The starting design is a 77-residue helical minibinder that sits against an ArsC/Spx/MgsR family protein from Lactococcus.

Target sequence: MMKIFYRASCASSKKALAWFRSHDIEIEAIRIGEITHKDLIQILSLSENGVFDIVKRSNSVAADENNKHREKLNNMKFNEALVYLKGHPALLATPIILDPTKCLIGFNSEQIRQFIPIKHRKSLR

Starting design: MKDPLRKLKEFKATHKLDPEEAEIIAALISILEEATEDTMRRVIEEFEEYIGDLRVGSPLYKVMRKALKELRKEERQ

This is the structural model for those sequences.
Amino acid sequence: MMKIFYRASCASSKKALAWFRSHDIEIEAIRIGEITHKDLIQILSLSENGVFDIVKRSNSVAADENNKHREKLNNMKFNEALVYLKGHPALLATPIILDPTKCLIGFNSEQIRQFIPIKHRKSLR
Amino acid sequence: MKDPLRKLKEFKATHKLDPEEAEIIAALISILEEATEDTMRRVIEEFEEYIGDLRVGSPLYKVMRKALKELRKEERQ
Repeated sequence: MMKIFYRASCASSKKALAWFRSHDIEIEAIRIGEITHKDLIQILSLSENGVFDIVKRSNSVAADENNKHREKLNNMKFNEALVYLKGHPALLATPIILDPTKCLIGFNSEQIRQFIPIKHRKSLR
Repeated sequence: MKDPLRKLKEFKATHKLDPEEAEIIAALISILEEATEDTMRRVIEEFEEYIGDLRVGSPLYKVMRKALKELRKEERQ
């Protein structure tokens, strides 16, 4: 079953949720704070660059605080980083779209199309 | 299988490794050299065990993560 991890205050999360709804695609919507250890392992195993893909980008005025978390993660063992991220869900980028074989971090109108099920593809072509 | 093995060998040849890192990469190369289609699940489990103890920011973690991703793709084939 496909999952989307989201934050209600996140514009990209709202866009992704609306996209799945508008395409009549079933997906389990999970608040980011309810992410499990198993979910994190799966996301990290499928993401292109691992931990640093799933942590919020440091493009804001709060860059110093985000850089502290990134440096702390950079020096942790992977098993320790999993525990840290689960305890700090505010650090995680949203949305995270996940199925058994692939993961998409953030909203991208072209890449999100990879989550269209085969039965929907026949009707959408 | 040859693509993950090649990447690890290139990493070993091009990086200075401390004794622990050198031991780990040598073990993983040996595991890959002996891997077969029937042993692939065990190979992946070995990689997962080793990667858990690697520092996230280290070059060895990064190359192993990519190798593991490729191994998982091969298992599904």

The binder's Gly52, at the end of helix 3, and Leu54, Val56 and Gly57 in the following loop form backbone hydrogen bonds with the target's Asn79, Phe78, Met76 and Asn74, respectively. From binder helix 4, Tyr61 leans on target Phe78, Arg65 hydrogen-bonds to the target backbone at Leu44, Ser47 and Glu48, and Lys69 forms a salt bridge with target Glu48.

All structures and binding effects here are model predictions, so experiments could show something different. Each mutant is built on the running best and compared with it.

## Mutant 1: the loop and helix 4

Arg55 to Thr, Tyr61 to Val, Arg65 to Tyr and Lys69 to Asn are together computed to be strongly unfavorable. The original side chains meet target Asn75, Phe78, the backbone near Ser47, and Glu48, respectively. The mutant has no reliable docked position, so the loss cannot be traced to any one change, and the starting design stays.

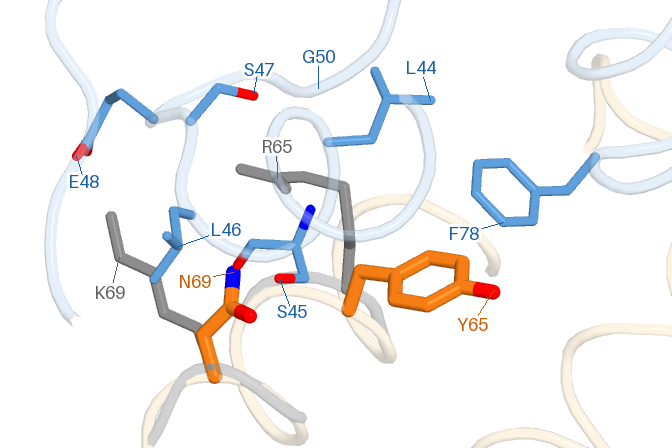
Arg65 to Tyr and Lys69 to Asn, overlaid on the earlier pose near target Ser47 and Glu48, with old side chains gray, new ones orange and target residues blue. These views use one predicted model apiece and draw its polar contacts as dashes; the description keeps to bonds found in a majority of the models.

## Mutant 2: positions 55, 57 and 65

With Arg55 to Asn, Gly57 to Tyr and Arg65 to Tyr, predicted affinity falls sharply. Again the binder cannot be placed with confidence. Tyrosine may crowd the loop where Gly57 bonds to target Asn74, and it cannot reproduce the multiple hydrogen bonds of Arg65.

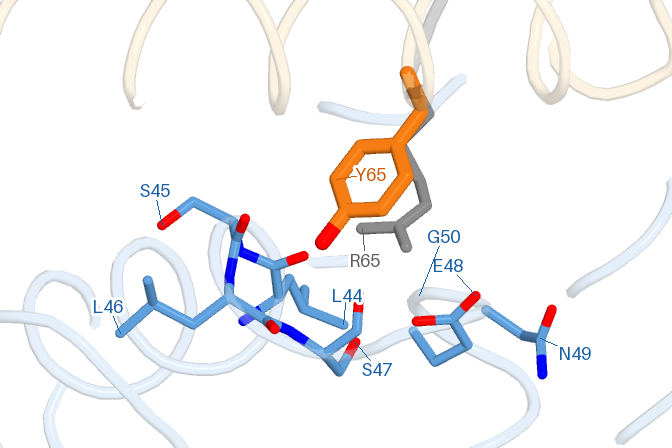
Arg65 to Tyr, overlaid on the earlier pose beside target Leu44 through Gly50.

## Mutant 3: helices 2 and 4

Leu28 to Ala, Tyr61 to Phe and Arg72 to Tyr are predicted to be highly beneficial as a set. In helix 4, Arg72 only grazes target Ser45, whereas Tyr72 lies against Gln42, Ser45 and Leu46, a plausible source of the gain. Phe61 keeps the contact with target Phe78, and position 28 in helix 2 stays off the interface. The binder's Glu48 also gains a salt bridge to target Lys38, and its Ile51 reaches Phe78. This mutant becomes the running best.

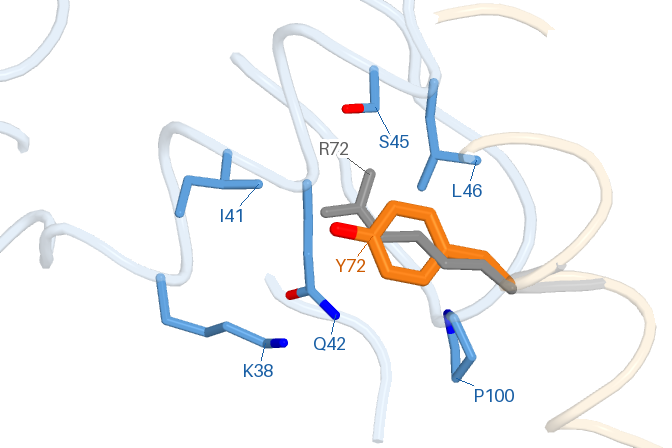
Arg72 to Tyr near target Gln42, Ser45 and Leu46, with the old binder overlaid on the new pose.

## Mutant 4: positions 53 and 56

Changing Asp53 to Val and Val56 to Pro is expected to hurt considerably. Proline still fits against target Val51, Asn74 and Phe78, but it has no backbone NH, and the loop's hydrogen bond to target Met76 disappears. That is a likely cost, although Val53 also removes a negative charge near target Lys77.

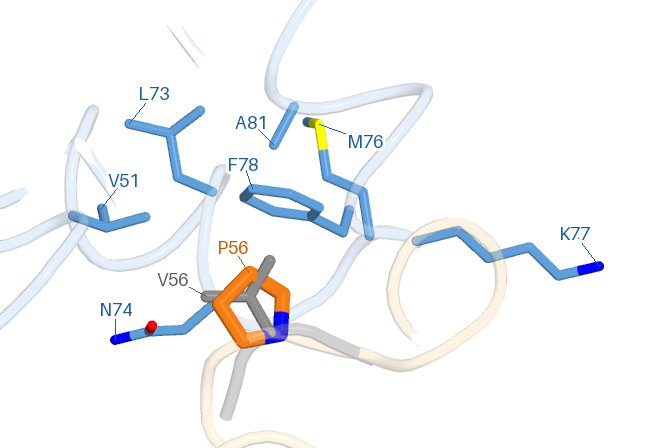
Val56 to Pro among target Val51, Leu73, Met76 and Phe78.

## Mutant 5: helix 3 and the loop

Ile44 to Arg, Leu54 to Phe, Arg55 to Gln and Val56 to Ala bring a steep fall in predicted affinity. No dependable complex emerges. Ile44 in helix 3 has no steady target contact, but the other changes alter consecutive loop residues along the target's Asn74 to Phe78 stretch. Alanine in particular offers less hydrophobic surface than Val56.

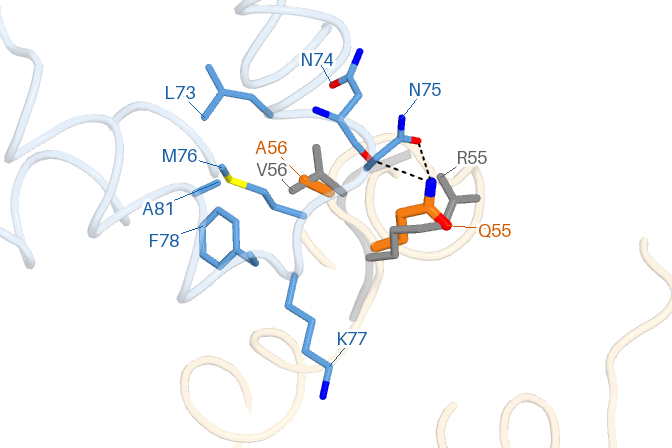
Val56 to Ala and Arg55 to Gln beside target Leu73 through Phe78.

## Mutant 6: positions 52, 61 and 72

The combination of Gly52 to Gln, Phe61 to Leu and Tyr72 to Trp is computed to be very unfavorable. Its placement is uncertain, leaving the cause open. It alters both aromatic contacts of helix 4, Phe61 with target Phe78 and Tyr72 with target Leu46, and puts a polar side chain near Phe78.

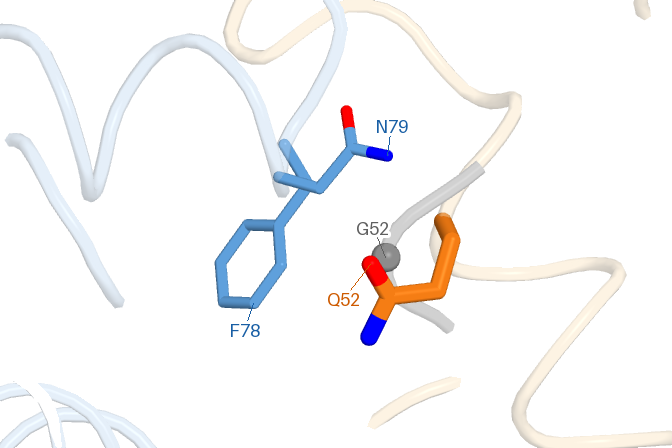
Gly52 to Gln next to target Phe78 and Asn79.

## Mutant 7: positions 53, 55, 68 and 73

Asp53 to Glu, Arg55 to Tyr, Leu68 to Gln and Lys73 to Asn are predicted to be strongly deleterious. Glu53 gains a salt bridge to target Lys77, and Tyr55 spreads over target Asn75 to Lys77, though without arginine's hydrogen bond to Asn74. In helix 4, Gln68 and Asn73 lose touch with target Ser45 and Thr101, and the binder's Glu48 loses its salt bridge. These losses may outweigh the new contacts.

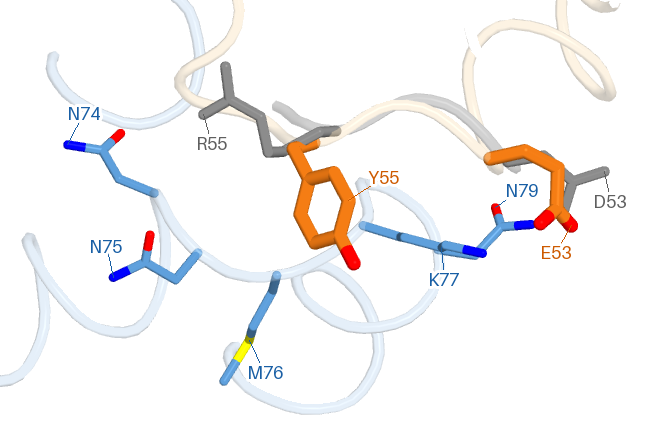
Arg55 to Tyr and Asp53 to Glu near target Asn75, Met76 and Lys77.

## Mutant 8: positions 52, 53, 56 and 72

Taken together, Gly52 to Ala, Asp53 to Lys, Val56 to Ala and Tyr72 to Asp are expected to hurt badly. Without a trustworthy pose, only chemistry offers clues. Lys53 would bring a like charge toward target Lys77, while Ala56 and Asp72 would cover less of target Val51 and Leu46.

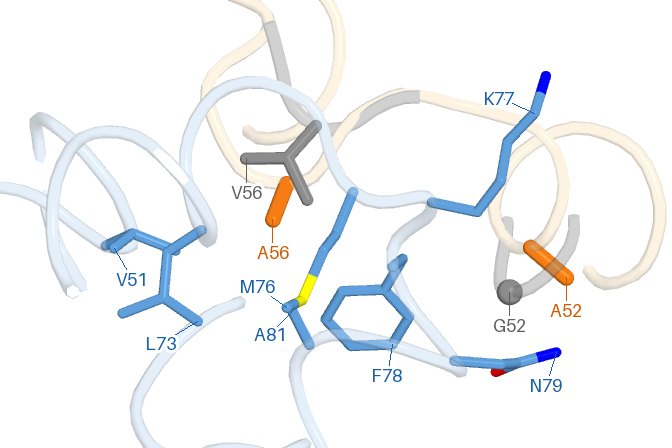
Val56 to Ala and Gly52 to Ala around target Val51, Phe78 and Asn79.

## Mutant 9: positions 48, 55 and 72

For Glu48 to Val, Arg55 to Phe and Tyr72 to Asn, the predicted drop in affinity is large. The binder finds no settled position. Valine in helix 3 cannot pair with target Lys38, phenylalanine lacks the arginine group that bonds to target Asn74, and asparagine is much smaller than the ring it replaces.

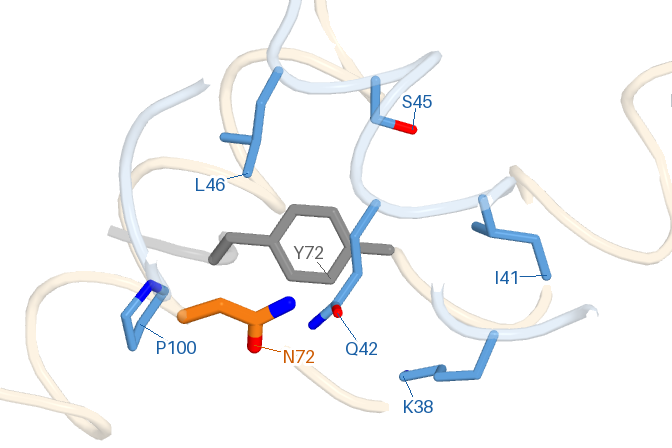
Tyr72 to Asn, overlaid on the earlier pose near target Gln42, Ser45 and Leu46.

## Mutant 10: positions 20 and 65

Glu20 to Leu with Arg65 to Ala is computed to be markedly unfavorable. Leu20 in helix 2 gives up a salt bridge to target Lys77. Ala65 still touches target Ser45 but cannot hydrogen-bond to the surrounding backbone as arginine does. The binder's Glu48 salt bridge goes too, and new packing elsewhere apparently does not compensate.

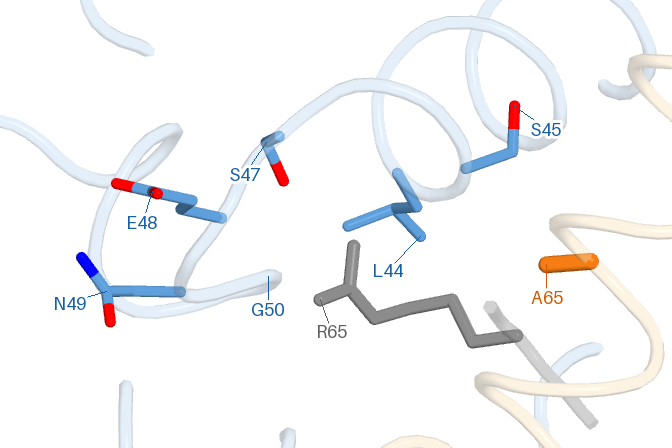
Arg65 to Ala beside target Leu44, Ser45, Ser47 and Glu48.

## Mutant 11: positions 52 and 76

When Gly52 goes to Leu and Arg76 to Asn, predicted affinity rises. Leu52 keeps the backbone bonds to target Phe78 and Asn79 and adds side-chain packing against both. Asn76 in helix 4 meets target Pro100 and Thr101, as arginine does. The leucine is therefore the likelier contributor, though it is not tested alone. Both changes join the running best.

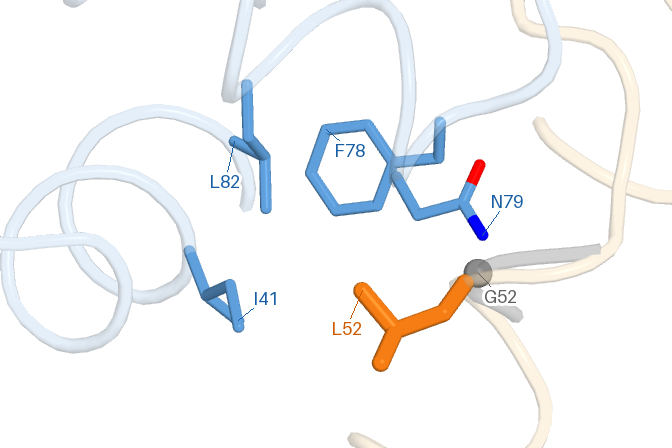
Gly52 to Leu among target Ile41, Phe78, Asn79 and Leu82.

## Mutant 12: positions 48, 54, 65 and 73

Glu48 to Ala, Leu54 to Glu, Arg65 to Phe and Lys73 to Val are expected to hurt a great deal. The docking is unreliable. The new side chains at 48 and 65 can make neither the salt bridge to target Lys38 nor the bonds to the backbone around target Ser47, and Glu54 brings a charge close to target Phe78.

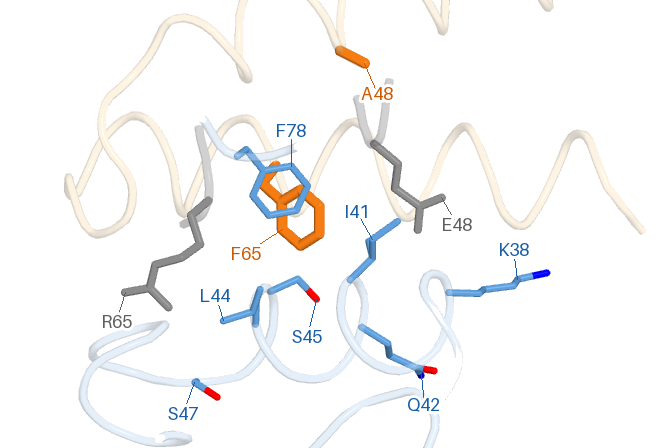
Arg65 to Phe and Glu48 to Ala near target Lys38, Ile41, Leu44 and Ser47.

## Mutant 13: positions 52 and 61

Leu52 to Arg plus Phe61 to Leu is predicted to be highly deleterious. Arg52 retains the backbone bonds but no longer rests against target Phe78, while Leu61 still reaches it. The loop also loses Gly57's bond to target Asn74 and Arg55's contact with Asn75. Poorer coverage of Phe78 may be loosening the loop.

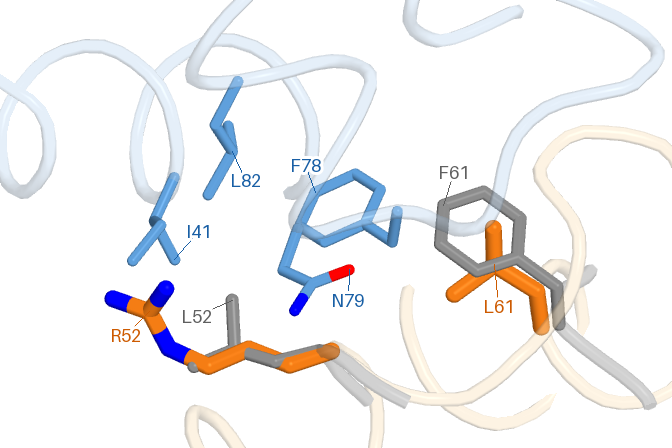
Leu52 to Arg and Phe61 to Leu around target Phe78 and Asn79.

## Mutant 14: positions 61 and 69

Replacing Phe61 with Ile and Lys69 with Leu lowers predicted affinity substantially. Ile61 touches target Phe78 and Ser45, but Leu69 loses lysine's contact with target Leu46. The binder's Ile51 and Leu68 also slip off Phe78 and Ser45, which suggests that the helices are seated less well.

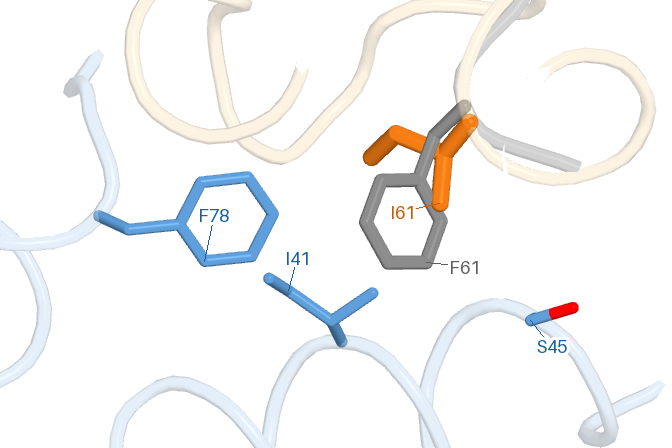
Phe61 to Ile near target Ile41, Ser45 and Phe78, with the old binder overlaid on the new pose.

## Mutant 15: positions 52, 54 and 56

Leu52 to Ile, Leu54 to Gln and Val56 to Ala are computed to be deeply unfavorable. No convincing pose results. All three positions make backbone bonds to the target between Met76 and Asn79. Isoleucine branches closer to the backbone and may suit position 52 less, while Ala56 would leave space beside target Val51 and Leu73.

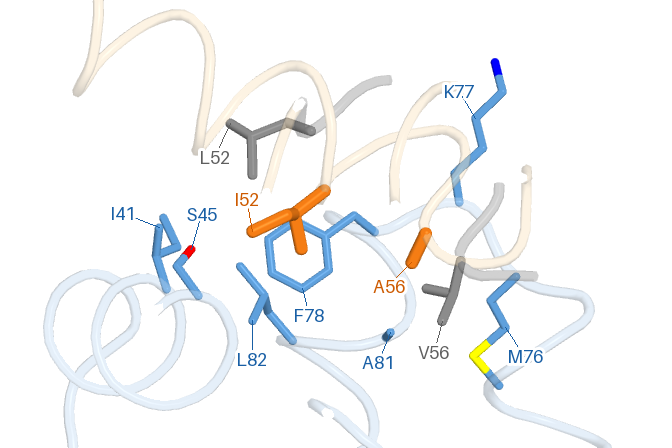
Val56 to Ala and Leu52 to Ile, overlaid on the earlier pose near target Met76, Phe78 and Leu82.

## Mutant 16: positions 47, 48, 51 and 55

With Phe47 to Ile, Glu48 to Lys, Ile51 to Leu and Arg55 to Tyr, predicted affinity falls heavily. Lys48 hydrogen-bonds to target Gln42 but loses the salt bridge to target Lys38, making the charge reversal a reasonable suspect. Leu51 still meets target Phe78, and Tyr55 extends to Met76 and Lys77. Position 47 has no steady target contact either way, though it could affect the binder's fold.

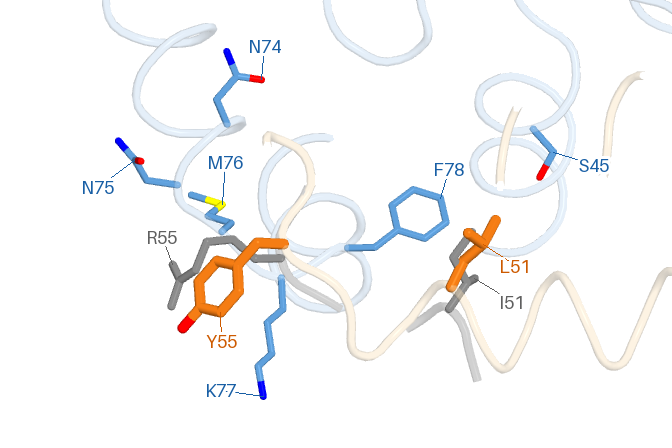
Arg55 to Tyr and Ile51 to Leu near target Asn75, Lys77 and Phe78.

## Mutant 17: positions 51, 53, 54 and 73

Ile51 to Phe, Asp53 to Glu, Leu54 to Ile and Lys73 to Ile are predicted to be beneficial. Phe51 sets a ring against target Phe78, and the longer Glu53 turns a glancing contact with target Lys77 into a salt bridge. Ile54 preserves its backbone bond, and Ile73 settles against target Thr101, which lysine only brushes. Arg65 loses its bonds to target Leu44, Ser47 and Glu48, so those appear dispensable here. No single change can take the credit, and all four enter the running best.

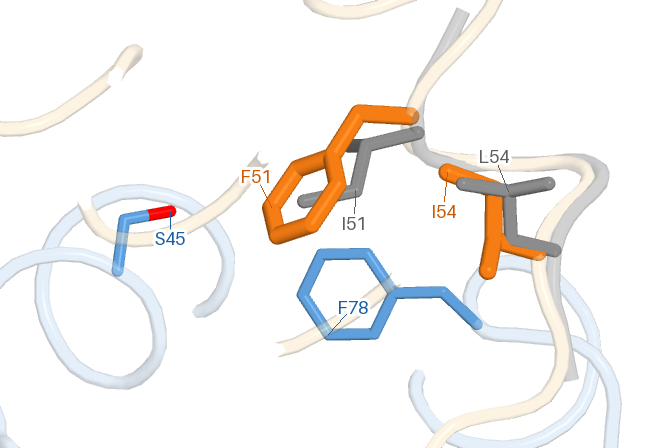
Leu54 to Ile and Ile51 to Phe beside target Ser45 and Phe78.

## Mutant 18: positions 51 and 57

Phe51 to Trp together with Gly57 to Thr is expected to hurt greatly. The larger Trp51 leaves target Phe78 for Leu44 and Ser45. Thr57 touches target Asn74 but lacks glycine's backbone bond to it, and the binder's Arg55 and Val56 lose contacts nearby. Either position may have too little room for the added bulk.

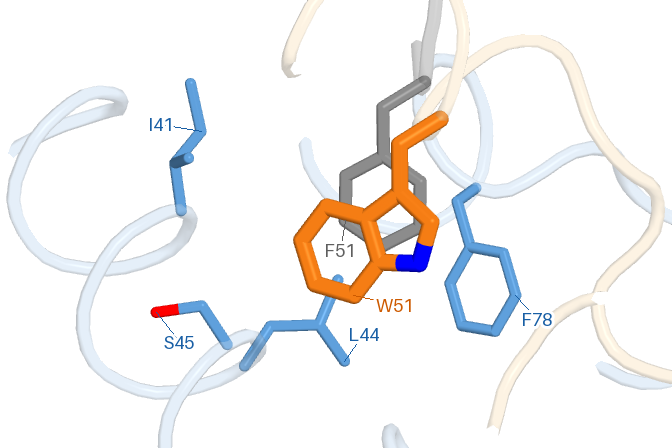
Phe51 to Trp among target Ile41, Leu44, Ser45 and Phe78.

## Mutant 19: positions 48 and 56

Glu48 to Asn and Val56 to Ala are computed to be strongly unfavorable. Asn48 loses the salt bridge to target Lys38 and hardly reaches Ile41. Ala56 keeps the backbone bond to target Met76 but gives up valine's packing against Val51, Leu73, Asn74 and Phe78. Arg65 regains its bonds to target Ser47 and Glu48, apparently without making up the difference.

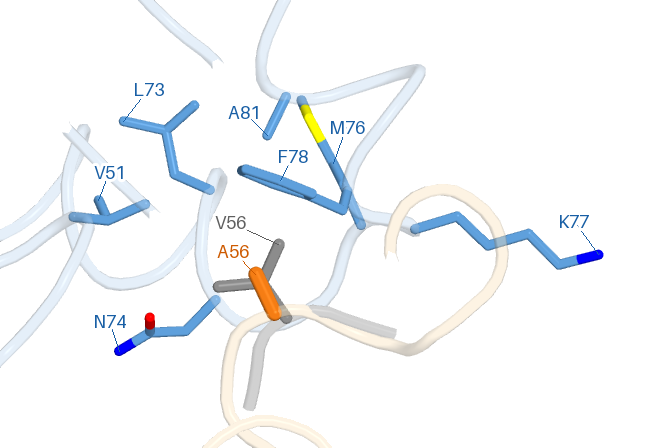
Val56 to Ala facing target Val51, Leu73, Asn74 and Phe78.

## What the predictions favor

The overall best is mutant 17, which also carries the changes from mutants 3 and 11. It has a confidently modelled interface and is predicted to bind far better than the starting design.

Final design: MKDPLRKLKEFKATHKLDPEEAEIIAAAISILEEATEDTMRRVIEEFEEYFLEIRVGSPLFKVMRKALKELYIEENQ

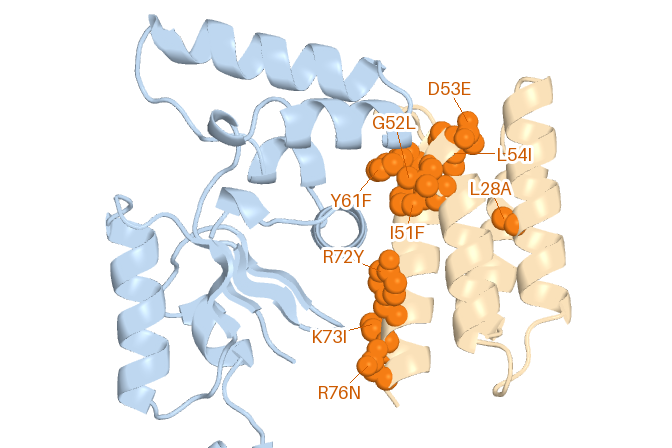
The final complex, with the target pale blue, the binder pale orange and side chains that differ from the start as orange spheres.

Every mutant combines changes, so preferences at single positions are inferences. The predictions favor a binder whose residues 52 to 57 hydrogen-bond to the target backbone from Asn74 to Asn79, with hydrophobic Phe51, Leu52, Val56 and Phe61 gathered around target Phe78. Val56 also fills the space by target Val51 and Leu73, while Gly57 and Arg55 hold the loop against target Asn74 and Asn75.

Around that core, the predictions favor glutamates at binder position 48, facing target Lys38, and at 20 and 53, facing target Lys77. Along helix 4 they favor Arg65 and Leu68 at target Ser45, Lys69 and aromatic Tyr72 at target Leu46, and Ile73 at target Thr101.

The changes to avoid, as far as these combinations show, are alanine or proline at 56, bulk at 57, tryptophan at 51, a long polar side chain at 52, an aliphatic replacement for Phe61, and loss of the acid at 48 or the arginines at 55 and 65.